# Substitutions in a minibinder against a Nitrosopumilales SRPBCC family protein

Target sequence: MQVTVKQTVNASADKIWEILRTFDKVETYISMVTKTELDGQGVGSQRTCTAMNPDGSTSKIVEKLDYLNDDEKTMKISIIDGPLPLNSAVVTIKVGVLEDNKTELEFDAIFDPKPGAEEELKKGFQGVFQAAAQGLEKLAN

Starting binder sequence: SEEEEEEAALSSLSRRSLYILLKFLFAMAAALGEEELEEFRSAYSETYRAIKSGDPSAASLLRRMVRRFS

This is the structural model for those sequences.
Amino acid sequence: MQVTVKQTVNASADKIWEILRTFDKVETYISMVTKTELDGQGVGSQRTCTAMNPDGSTSKIVEKLDYLNDDEKTMKISIIDGPLPLNSAVVTIKVGVLEDNKTELEFDAIFDPKPGAEEELKKGFQGVFQAAAQGLEKLAN
Amino acid sequence: SEEEEEEAALSSLSRRSLYILLKFLFAMAAALGEEELEEFRSAYSETYRAIKSGDPSAASLLRRMVRRFS
Repeated sequence: MQVTVKQTVNASADKIWEILRTFDKVETYISMVTKTELDGQGVGSQRTCTAMNPDGSTSKIVEKLDYLNDDEKTMKISIIDGPLPLNSAVVTIKVGVLEDNKTELEFDAIFDPKPGAEEELKKGFQGVFQAAAQGLEKLAN
Repeated sequence: SEEEEEEAALSSLSRRSLYILLKFLFAMAAALGEEELEEFRSAYSETYRAIKSGDPSAASLLRRMVRRFS
């Protein structure tokens, strides 16, 4: 199952990429996230994102950096642990230069949902990617 | 019907899974306009309470949120 979000933002592609390539501090551009804990550096490193549930409890999502290419401004991330009702998920992020201060952010999720969660996961990924694009735009300005 | 089968599959998920899906759907709010956002918050609260209380309508409410705001 696949979801793709492309969003044009009014920010420098280099600034956005410098934020993303650290594989850290996700809370600075996704408001649902309250904490990011990075273990390792570069490809093979893992980050644990803490997200706030509506009841005040937290959920943790562990993600592994599978691919990082600075020339392409492309990264690939796999979700390796967490509470989401899915069997696997890989997210590709690409930062495309349009103009000096105009960037196309592309987020792509390929995931294997558990039965019954298909629509909710698809819409959730769409929402998180749109929120990330808006947060990155704001943070890079 | 296809809708009944999909809702039955969603209903087979644990309360914890329904909570997590509801939280994940909160990210949808970033794409909503002001008027839709008020409506979304109301639907979110209703669905959250249904999940918390074990109300059999919880899955139906969650599915309606996805379809109403997509």

The target was an SRPBCC family protein from Nitrosopumilales, and the binder had 70 residues in four helices. Binder helix 2 lay against the target helix running through Glu120, Gly124 and Val128, and reached Met32 and the Pro83–Pro85 loop of the target. Binder helix 3 touched target Pro54, while helix 4 formed salt bridges with target Glu119 and Glu120.

All structures and effects on binding described here were computed, not measured in a laboratory. Each design applied substitutions to the best design so far and was compared with it.

## Y48R and L62Y

In the Y48R/L62Y variant, the binder's predicted hold on the target was weaker. Binder Tyr48 had rested on target Pro54, and binder Leu62 on target Glu120. The variant could not be placed reliably, so its contacts were unknown. Arginine may have been a poorer partner for proline than an aromatic ring, although neither substitution was tested alone.

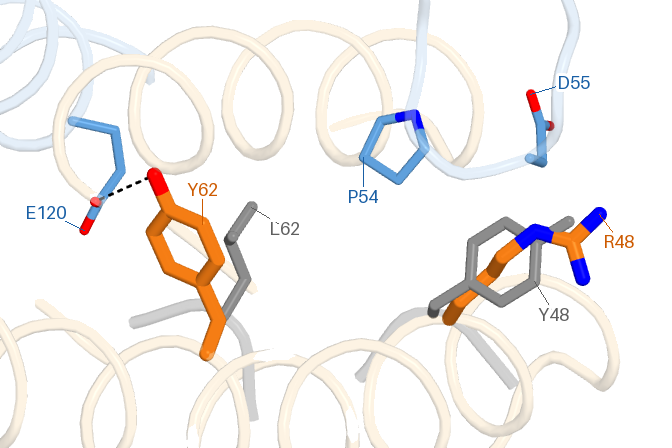
Y48R and L62Y near target Pro54, Asp55 and Glu120, with old side chains in gray, new ones in orange and target residues in blue. The close-ups each come from a single predicted structure, whose polar contacts are dashed; a bond that most other predictions lack is treated as absent in the text.

## L13F, F24W, L25F and R63M

L13F, F24W, L25F and R63M together were expected to weaken binding. Binder Phe24 had sat among target Leu84, Gly124, Phe125 and Val128, where tryptophan may have been too large. Methionine could not reproduce the salt bridges from binder Arg63 to target Glu119 and Glu120. No dependable binding pose emerged to distinguish these explanations.

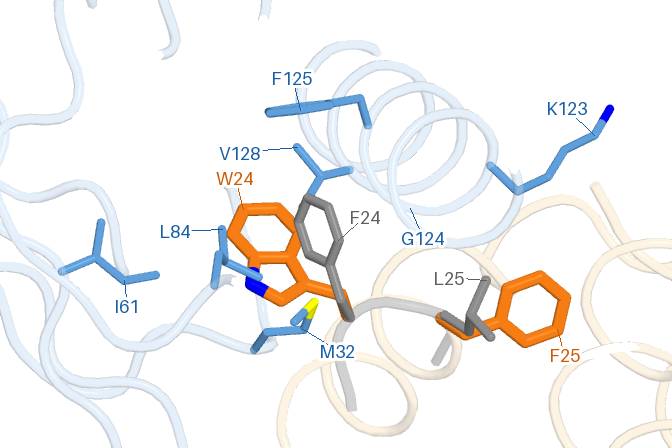
F24W and L25F, overlaid on the earlier pose, near target Leu84, Lys123, Gly124, Phe125 and Val128.

## R16K and Y48F

When the binder took on R16K and Y48F, its predicted engagement with the target was enhanced. Binder Arg16, on helix 2, had only grazed target Pro83, whereas Lys16 donated a hydrogen bond to the backbone of target Thr58. On helix 3, binder Phe48 kept the contact with target Pro54 and added Asp55, suggesting that the tyrosine hydroxyl was dispensable. Either substitution could have supplied the gain, and both were carried forward.

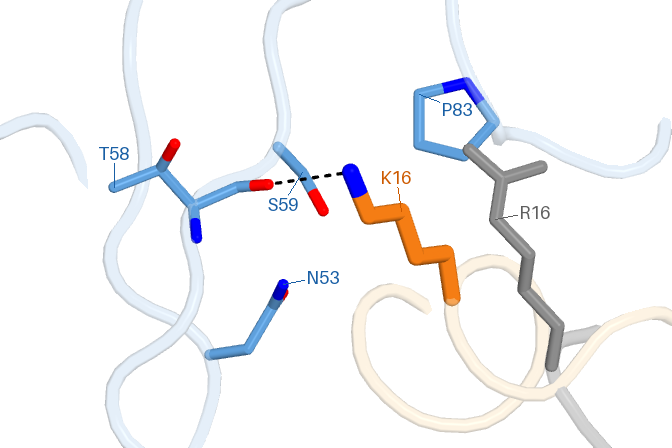
R16K near target Asn53, Thr58, Ser59 and Pro83.

## E6Y, S17L, K23Y and V66R

In the variant with E6Y, S17L, K23Y and V66R, the modelled hold on the target was much weaker. Leucine lacked the hydroxyl with which binder Ser17 could hydrogen-bond to the backbone of target Pro83. V66R put a positive charge where the binder had touched target Lys123 as well as Glu119 and Glu120, and K23Y added bulk beside target Met32. The pose was uncertain, leaving the cause unresolved.

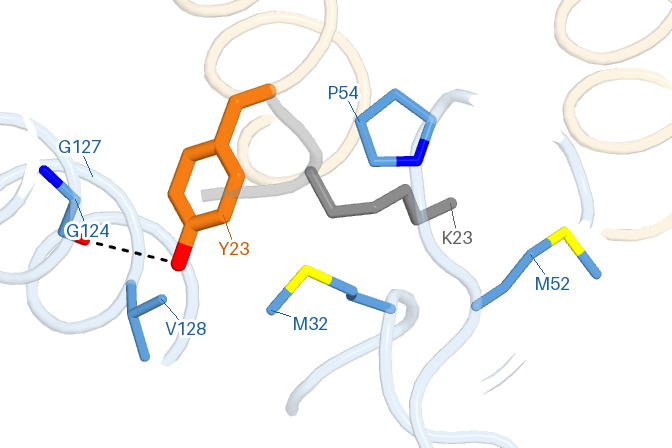
K23Y near target Met32, Met52, Pro54 and Val128.

## L10Q and L21D

L10Q with L21D was expected to weaken binding greatly. Binder Leu10, on helix 1, had contacted target Gly116 and Glu120, and binder Leu21 had nestled among target Pro85, Glu120 and Leu121. Although no reliable complex was obtained, aspartate there would plausibly bury a negative charge next to another.

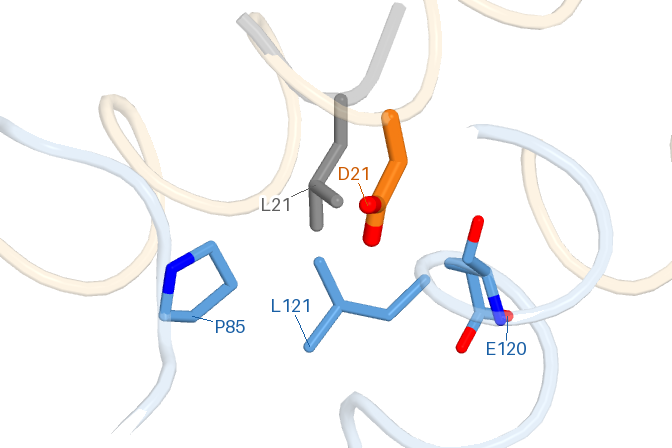
L21D, overlaid on the earlier pose, near target Pro85, Glu120 and Leu121.

## A9L, L13H and A27V

With A9L, L13H and A27V, predicted engagement was severely impaired, and the binder's position became uncertain. Binder Ala9 had lain against target Pro115, Leu13 against target Pro85, and Ala27 against target Gly127. A glycine lets a neighbouring helix approach closely, so a branched valine may have pushed the helices apart. The larger leucine at binder position 9 could also have caused crowding.

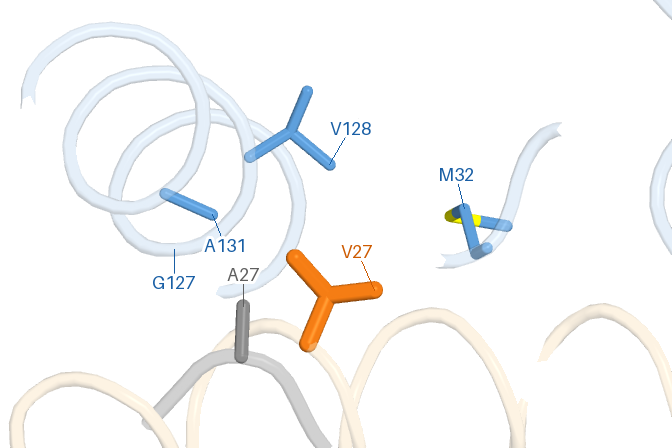
A27V near target Met32, Gly127, Val128 and Ala131.

## L25K and Y44F

In the L25K/Y44F variant, the computed hold was far weaker. Binder Leu25 had leaned on target Lys123, so a lysine in its place may have been repelled. Binder Tyr44 had only brushed target Pro54, and that contact did little to explain the loss. The variant had no trustworthy pose.

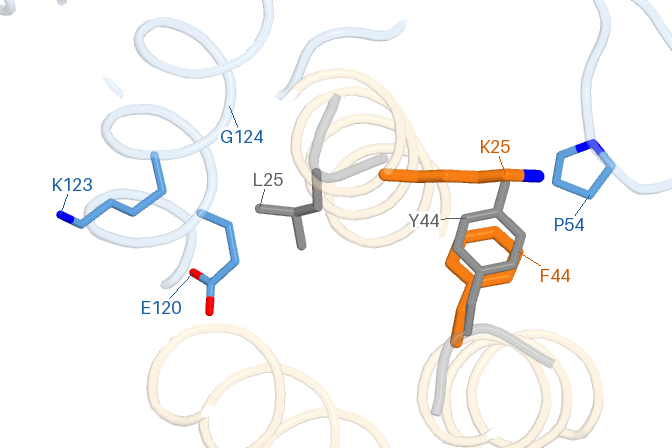
L25K and Y44F, overlaid on the earlier pose, near target Pro54, Glu120 and Lys123.

## E6I and L21P

E6I and L21P were expected to weaken binding sharply. Binder Glu6 had been peripheral, just reaching target Gly116. Proline at binder position 21 removed the leucine that met target Pro85 and Leu121, and it also lacked the backbone NH needed within helix 2. It seemed the likelier cause, though the complex could not be modelled with confidence.

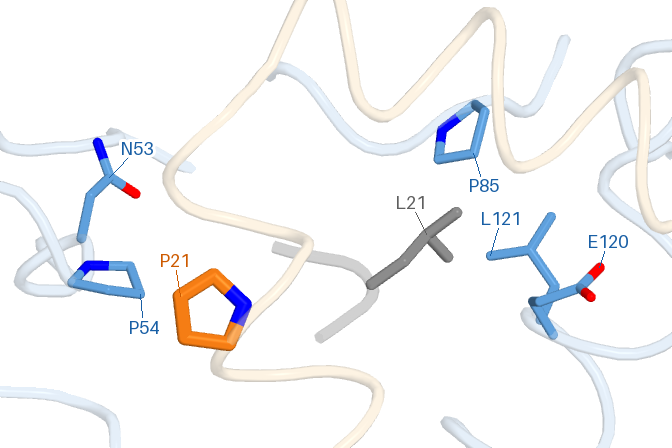
L21P, overlaid on the earlier pose, near target Pro85, Glu120 and Leu121.

## L13A, Y19F and L25A

Once the binder took on L13A, Y19F and L25A, its predicted engagement was greatly impaired. The alanines trimmed side chains that had touched target Pro85 and Lys123, while Y19F removed a hydroxyl from a ring lying along target Asn53, Pro54 and Asp55. These losses may have added up, but no reliable pose was available to check.

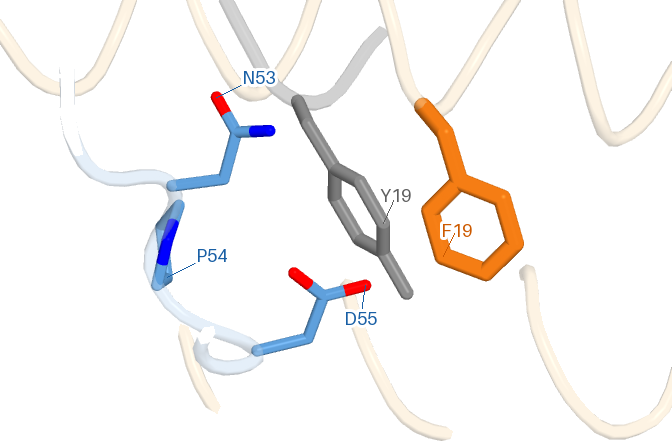
Y19F near target Asn53, Pro54 and Asp55.

## K16Y and L21N

In the K16Y/L21N variant, the modelled hold was much weaker and the placement doubtful. The binder gave up the lysine that had bonded to target Thr58, and it again lost Leu21. Asparagine was uncharged, so the result was consistent with a need for nonpolar bulk beside target Pro85 and Leu121, beyond simply avoiding a negative charge.

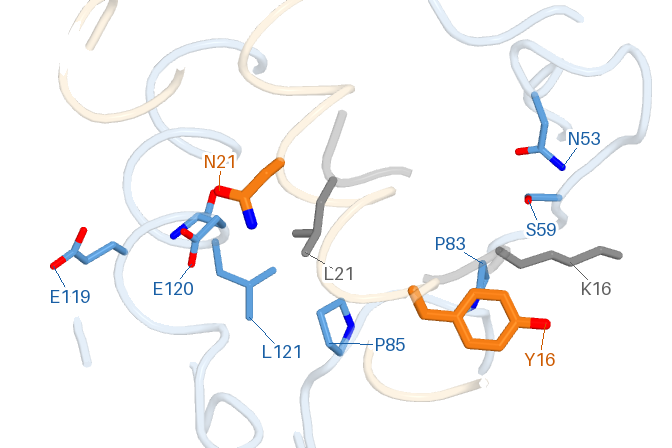
K16Y and L21N, overlaid on the earlier pose, near target Ser59, Pro83, Pro85 and Leu121.

## I20M and R67H

I20M with R67H was expected to weaken binding. Binder Met20 retained the contacts of isoleucine with target Ile61, Pro83 and Leu84 but lost Met32. On helix 4, binder Arg67 had formed a salt bridge with target Glu119, whereas the shorter, mostly neutral histidine made no lasting contact. Either loss could have accounted for the decline.

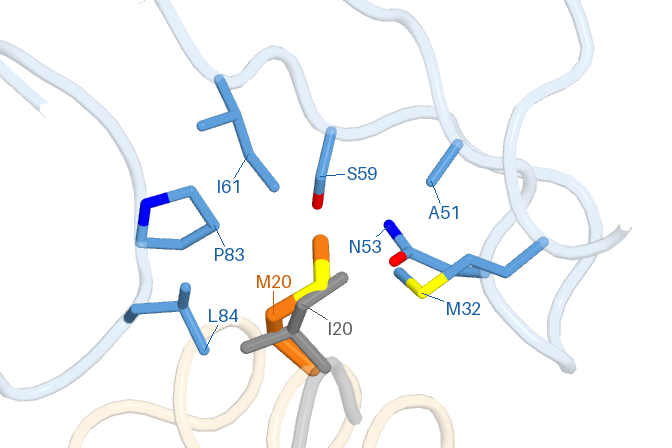
I20M near target Met32, Ile61, Pro83 and Leu84.

## E6D, L10K, K16R and S17A

With E6D, L10K, K16R and S17A, predicted engagement was strongly impaired, and no convincing pose remained. K16R restored the arginine that had made little contact in the starting design, and S17A removed the hydroxyl available to the backbone of target Pro83. Lysine at binder position 10 might have paired with target Glu120, but any such benefit was evidently outweighed.

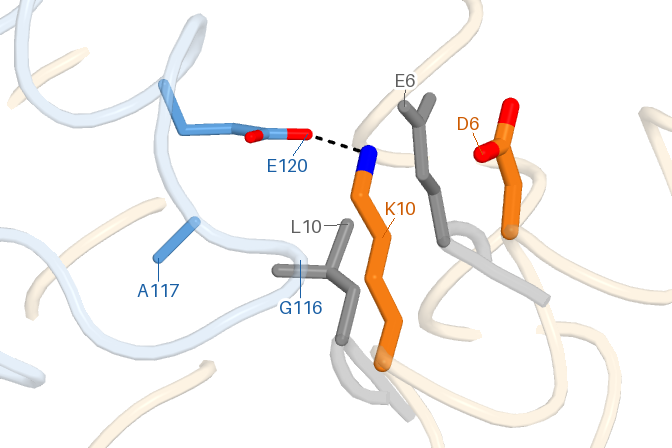
L10K and E6D near target Gly116, Ala117 and Glu120.

## K16I, F24N, L25G and F48H

In the variant with K16I, F24N, L25G and F48H, the computed hold was far weaker. Asparagine could hardly fill the hydrophobic space that binder Phe24 had occupied among target Met32, Leu84, Phe125 and Val128, and the adjacent glycine may have loosened helix 2. Binder Ile16 also had no side-chain donor for target Thr58. The new contacts could not be established.

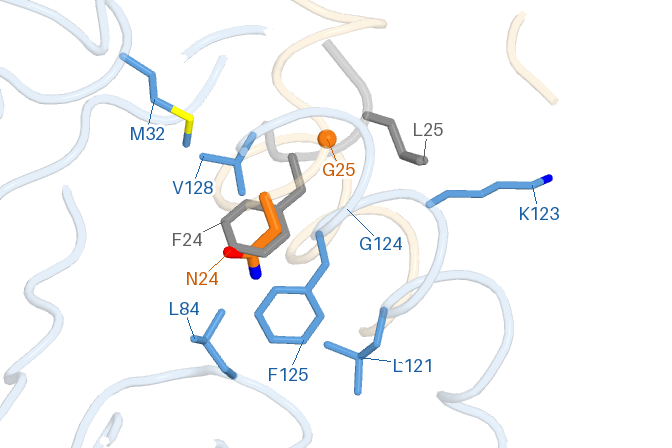
F24N and L25G near target Leu84, Lys123, Phe125 and Val128.

## L10T, Y19S, F24V and S70W

L10T, Y19S, F24V and S70W were expected to weaken binding substantially. Valine kept binder position 24 hydrophobic but was probably too short to span target Leu84, Phe125 and Val128. Binder positions 10 and 19 also shrank, while a bulky tryptophan replaced the terminal serine beside target Lys123. With the pose in doubt, these effects could not be separated.

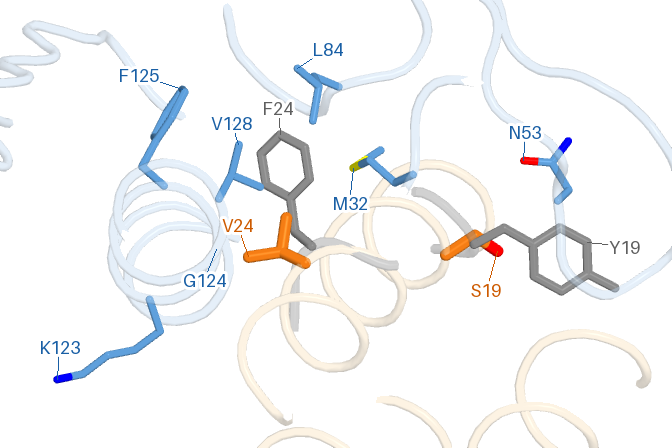
F24V and Y19S, overlaid on the earlier pose, near target Asn53, Leu84, Phe125 and Val128.

## Y19E, K23N, L25V and L32Q

When the binder took on Y19E, K23N, L25V and L32Q, its predicted engagement was greatly enhanced. Binder Asn23 kept the contact with target Met32 and gained a hydrogen bond to target Asn53, an amide partner suited to its own amide. Binder Glu19 only skimmed target Asn53 and Ser59, Val25 no longer touched target Lys123, and position 32 stayed clear of the target.

Elsewhere, binder Leu13, Ser17 and Ala27 gained contacts with target Ala117, Pro85 and Met32, respectively, while Ala9, Leu10 and Ile20 lost theirs with target Pro115, Gly116 and Met32. The contacts did not fully explain so large a gain, but they showed that Tyr19 and Leu25 were replaceable. All four substitutions were carried forward.

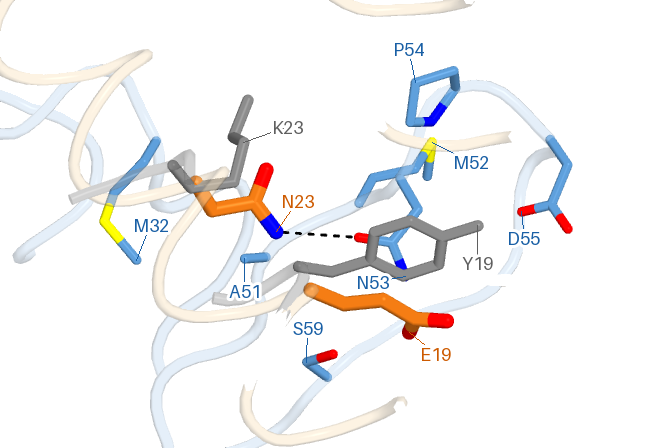
K23N and Y19E near target Met32, Asn53, Pro54 and Ser59.

## L13H, I20F and S45Y

In the L13H/I20F/S45Y variant, the predicted hold was stronger. Binder His13 stayed against target Pro85, exchanged Ala117 for Lys114, and hydrogen-bonded to the backbone of target Pro115. Binder Phe20 kept target Ile61, Pro83 and Leu84 and extended to Ser59. Binder Tyr45 settled against target Pro54, which serine had scarcely reached.

Binder helix 1 regained target Pro115 and Gly116 and met Ala117 but left Glu120, and the recent Ser17 and Ala27 contacts lapsed. Larger rings may have covered the target more fully, though no substitution was isolated. L13H had earlier accompanied a large predicted loss, suggesting that A9L, A27V or the different background was responsible then. All three substitutions were retained.

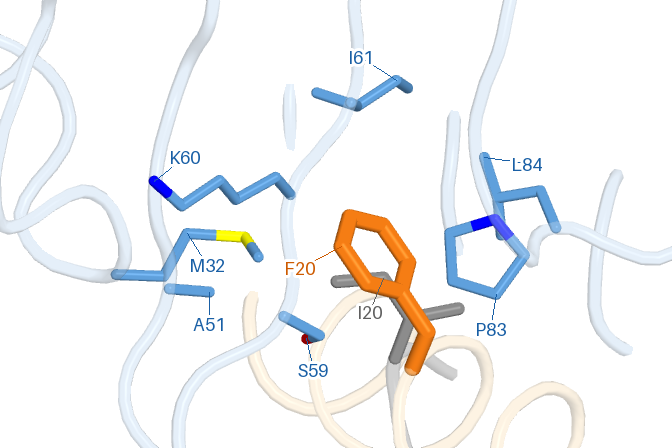
I20F near target Ser59, Ile61, Pro83 and Leu84.

## The best design overall

Final binder sequence: SEEEEEEAALSSHSRKSLEFLLNFVFAMAAAQGEEELEEFRSAYYETFRAIKSGDPSAASLLRRMVRRFS

The best design carried L13H, R16K, Y19E, I20F, K23N, L25V, L32Q, S45Y and Y48F. It had a confidently modelled interface and was predicted to bind far better than the starting design.

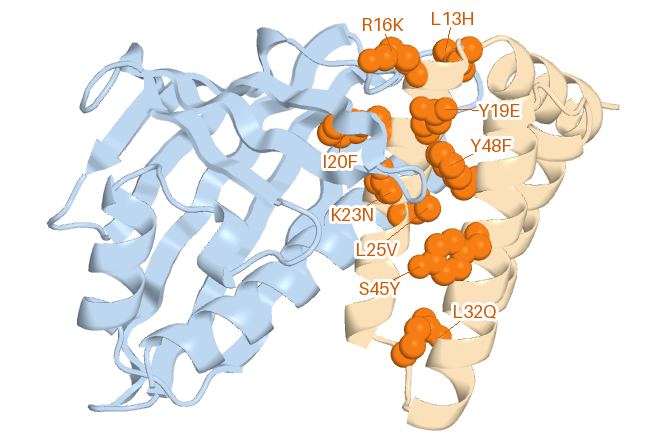
The final complex, with the target in pale blue, the binder in pale orange and side chains that differ from the start as orange spheres.

## What the target wants from a binder

The predictions favored a hydrophobic core on binder helix 2: Phe20 against target Ile61, Pro83 and Leu84, Leu21 against target Pro85 and Leu121, and Phe24 over target Gly124, Phe125 and Val128. A small residue, Ala27, suited the close approach to target Gly127.

Around this core, they favored hydrogen-bonding side chains, with binder His13 and Ser17 reaching the backbone of target Pro115 and Pro83, and binder Glu19 and Asn23 both bonding to target Asn53 in the final model. Aromatic rings at binder positions 44, 45 and 48 covered target Pro54. Positive charges matched the target's acidic residues, pairing binder Lys52 with Asp55, Arg63 with Glu120 and Arg67 with Glu119.

The predictions argued against polar residues or proline at binder position 21, a smaller or larger side chain at 24, added bulk at 27, positive charge beside target Lys123, and removal of the Ser17 hydroxyl or the helix 4 arginines. Because every design combined substitutions, each of these preferences remained an inference.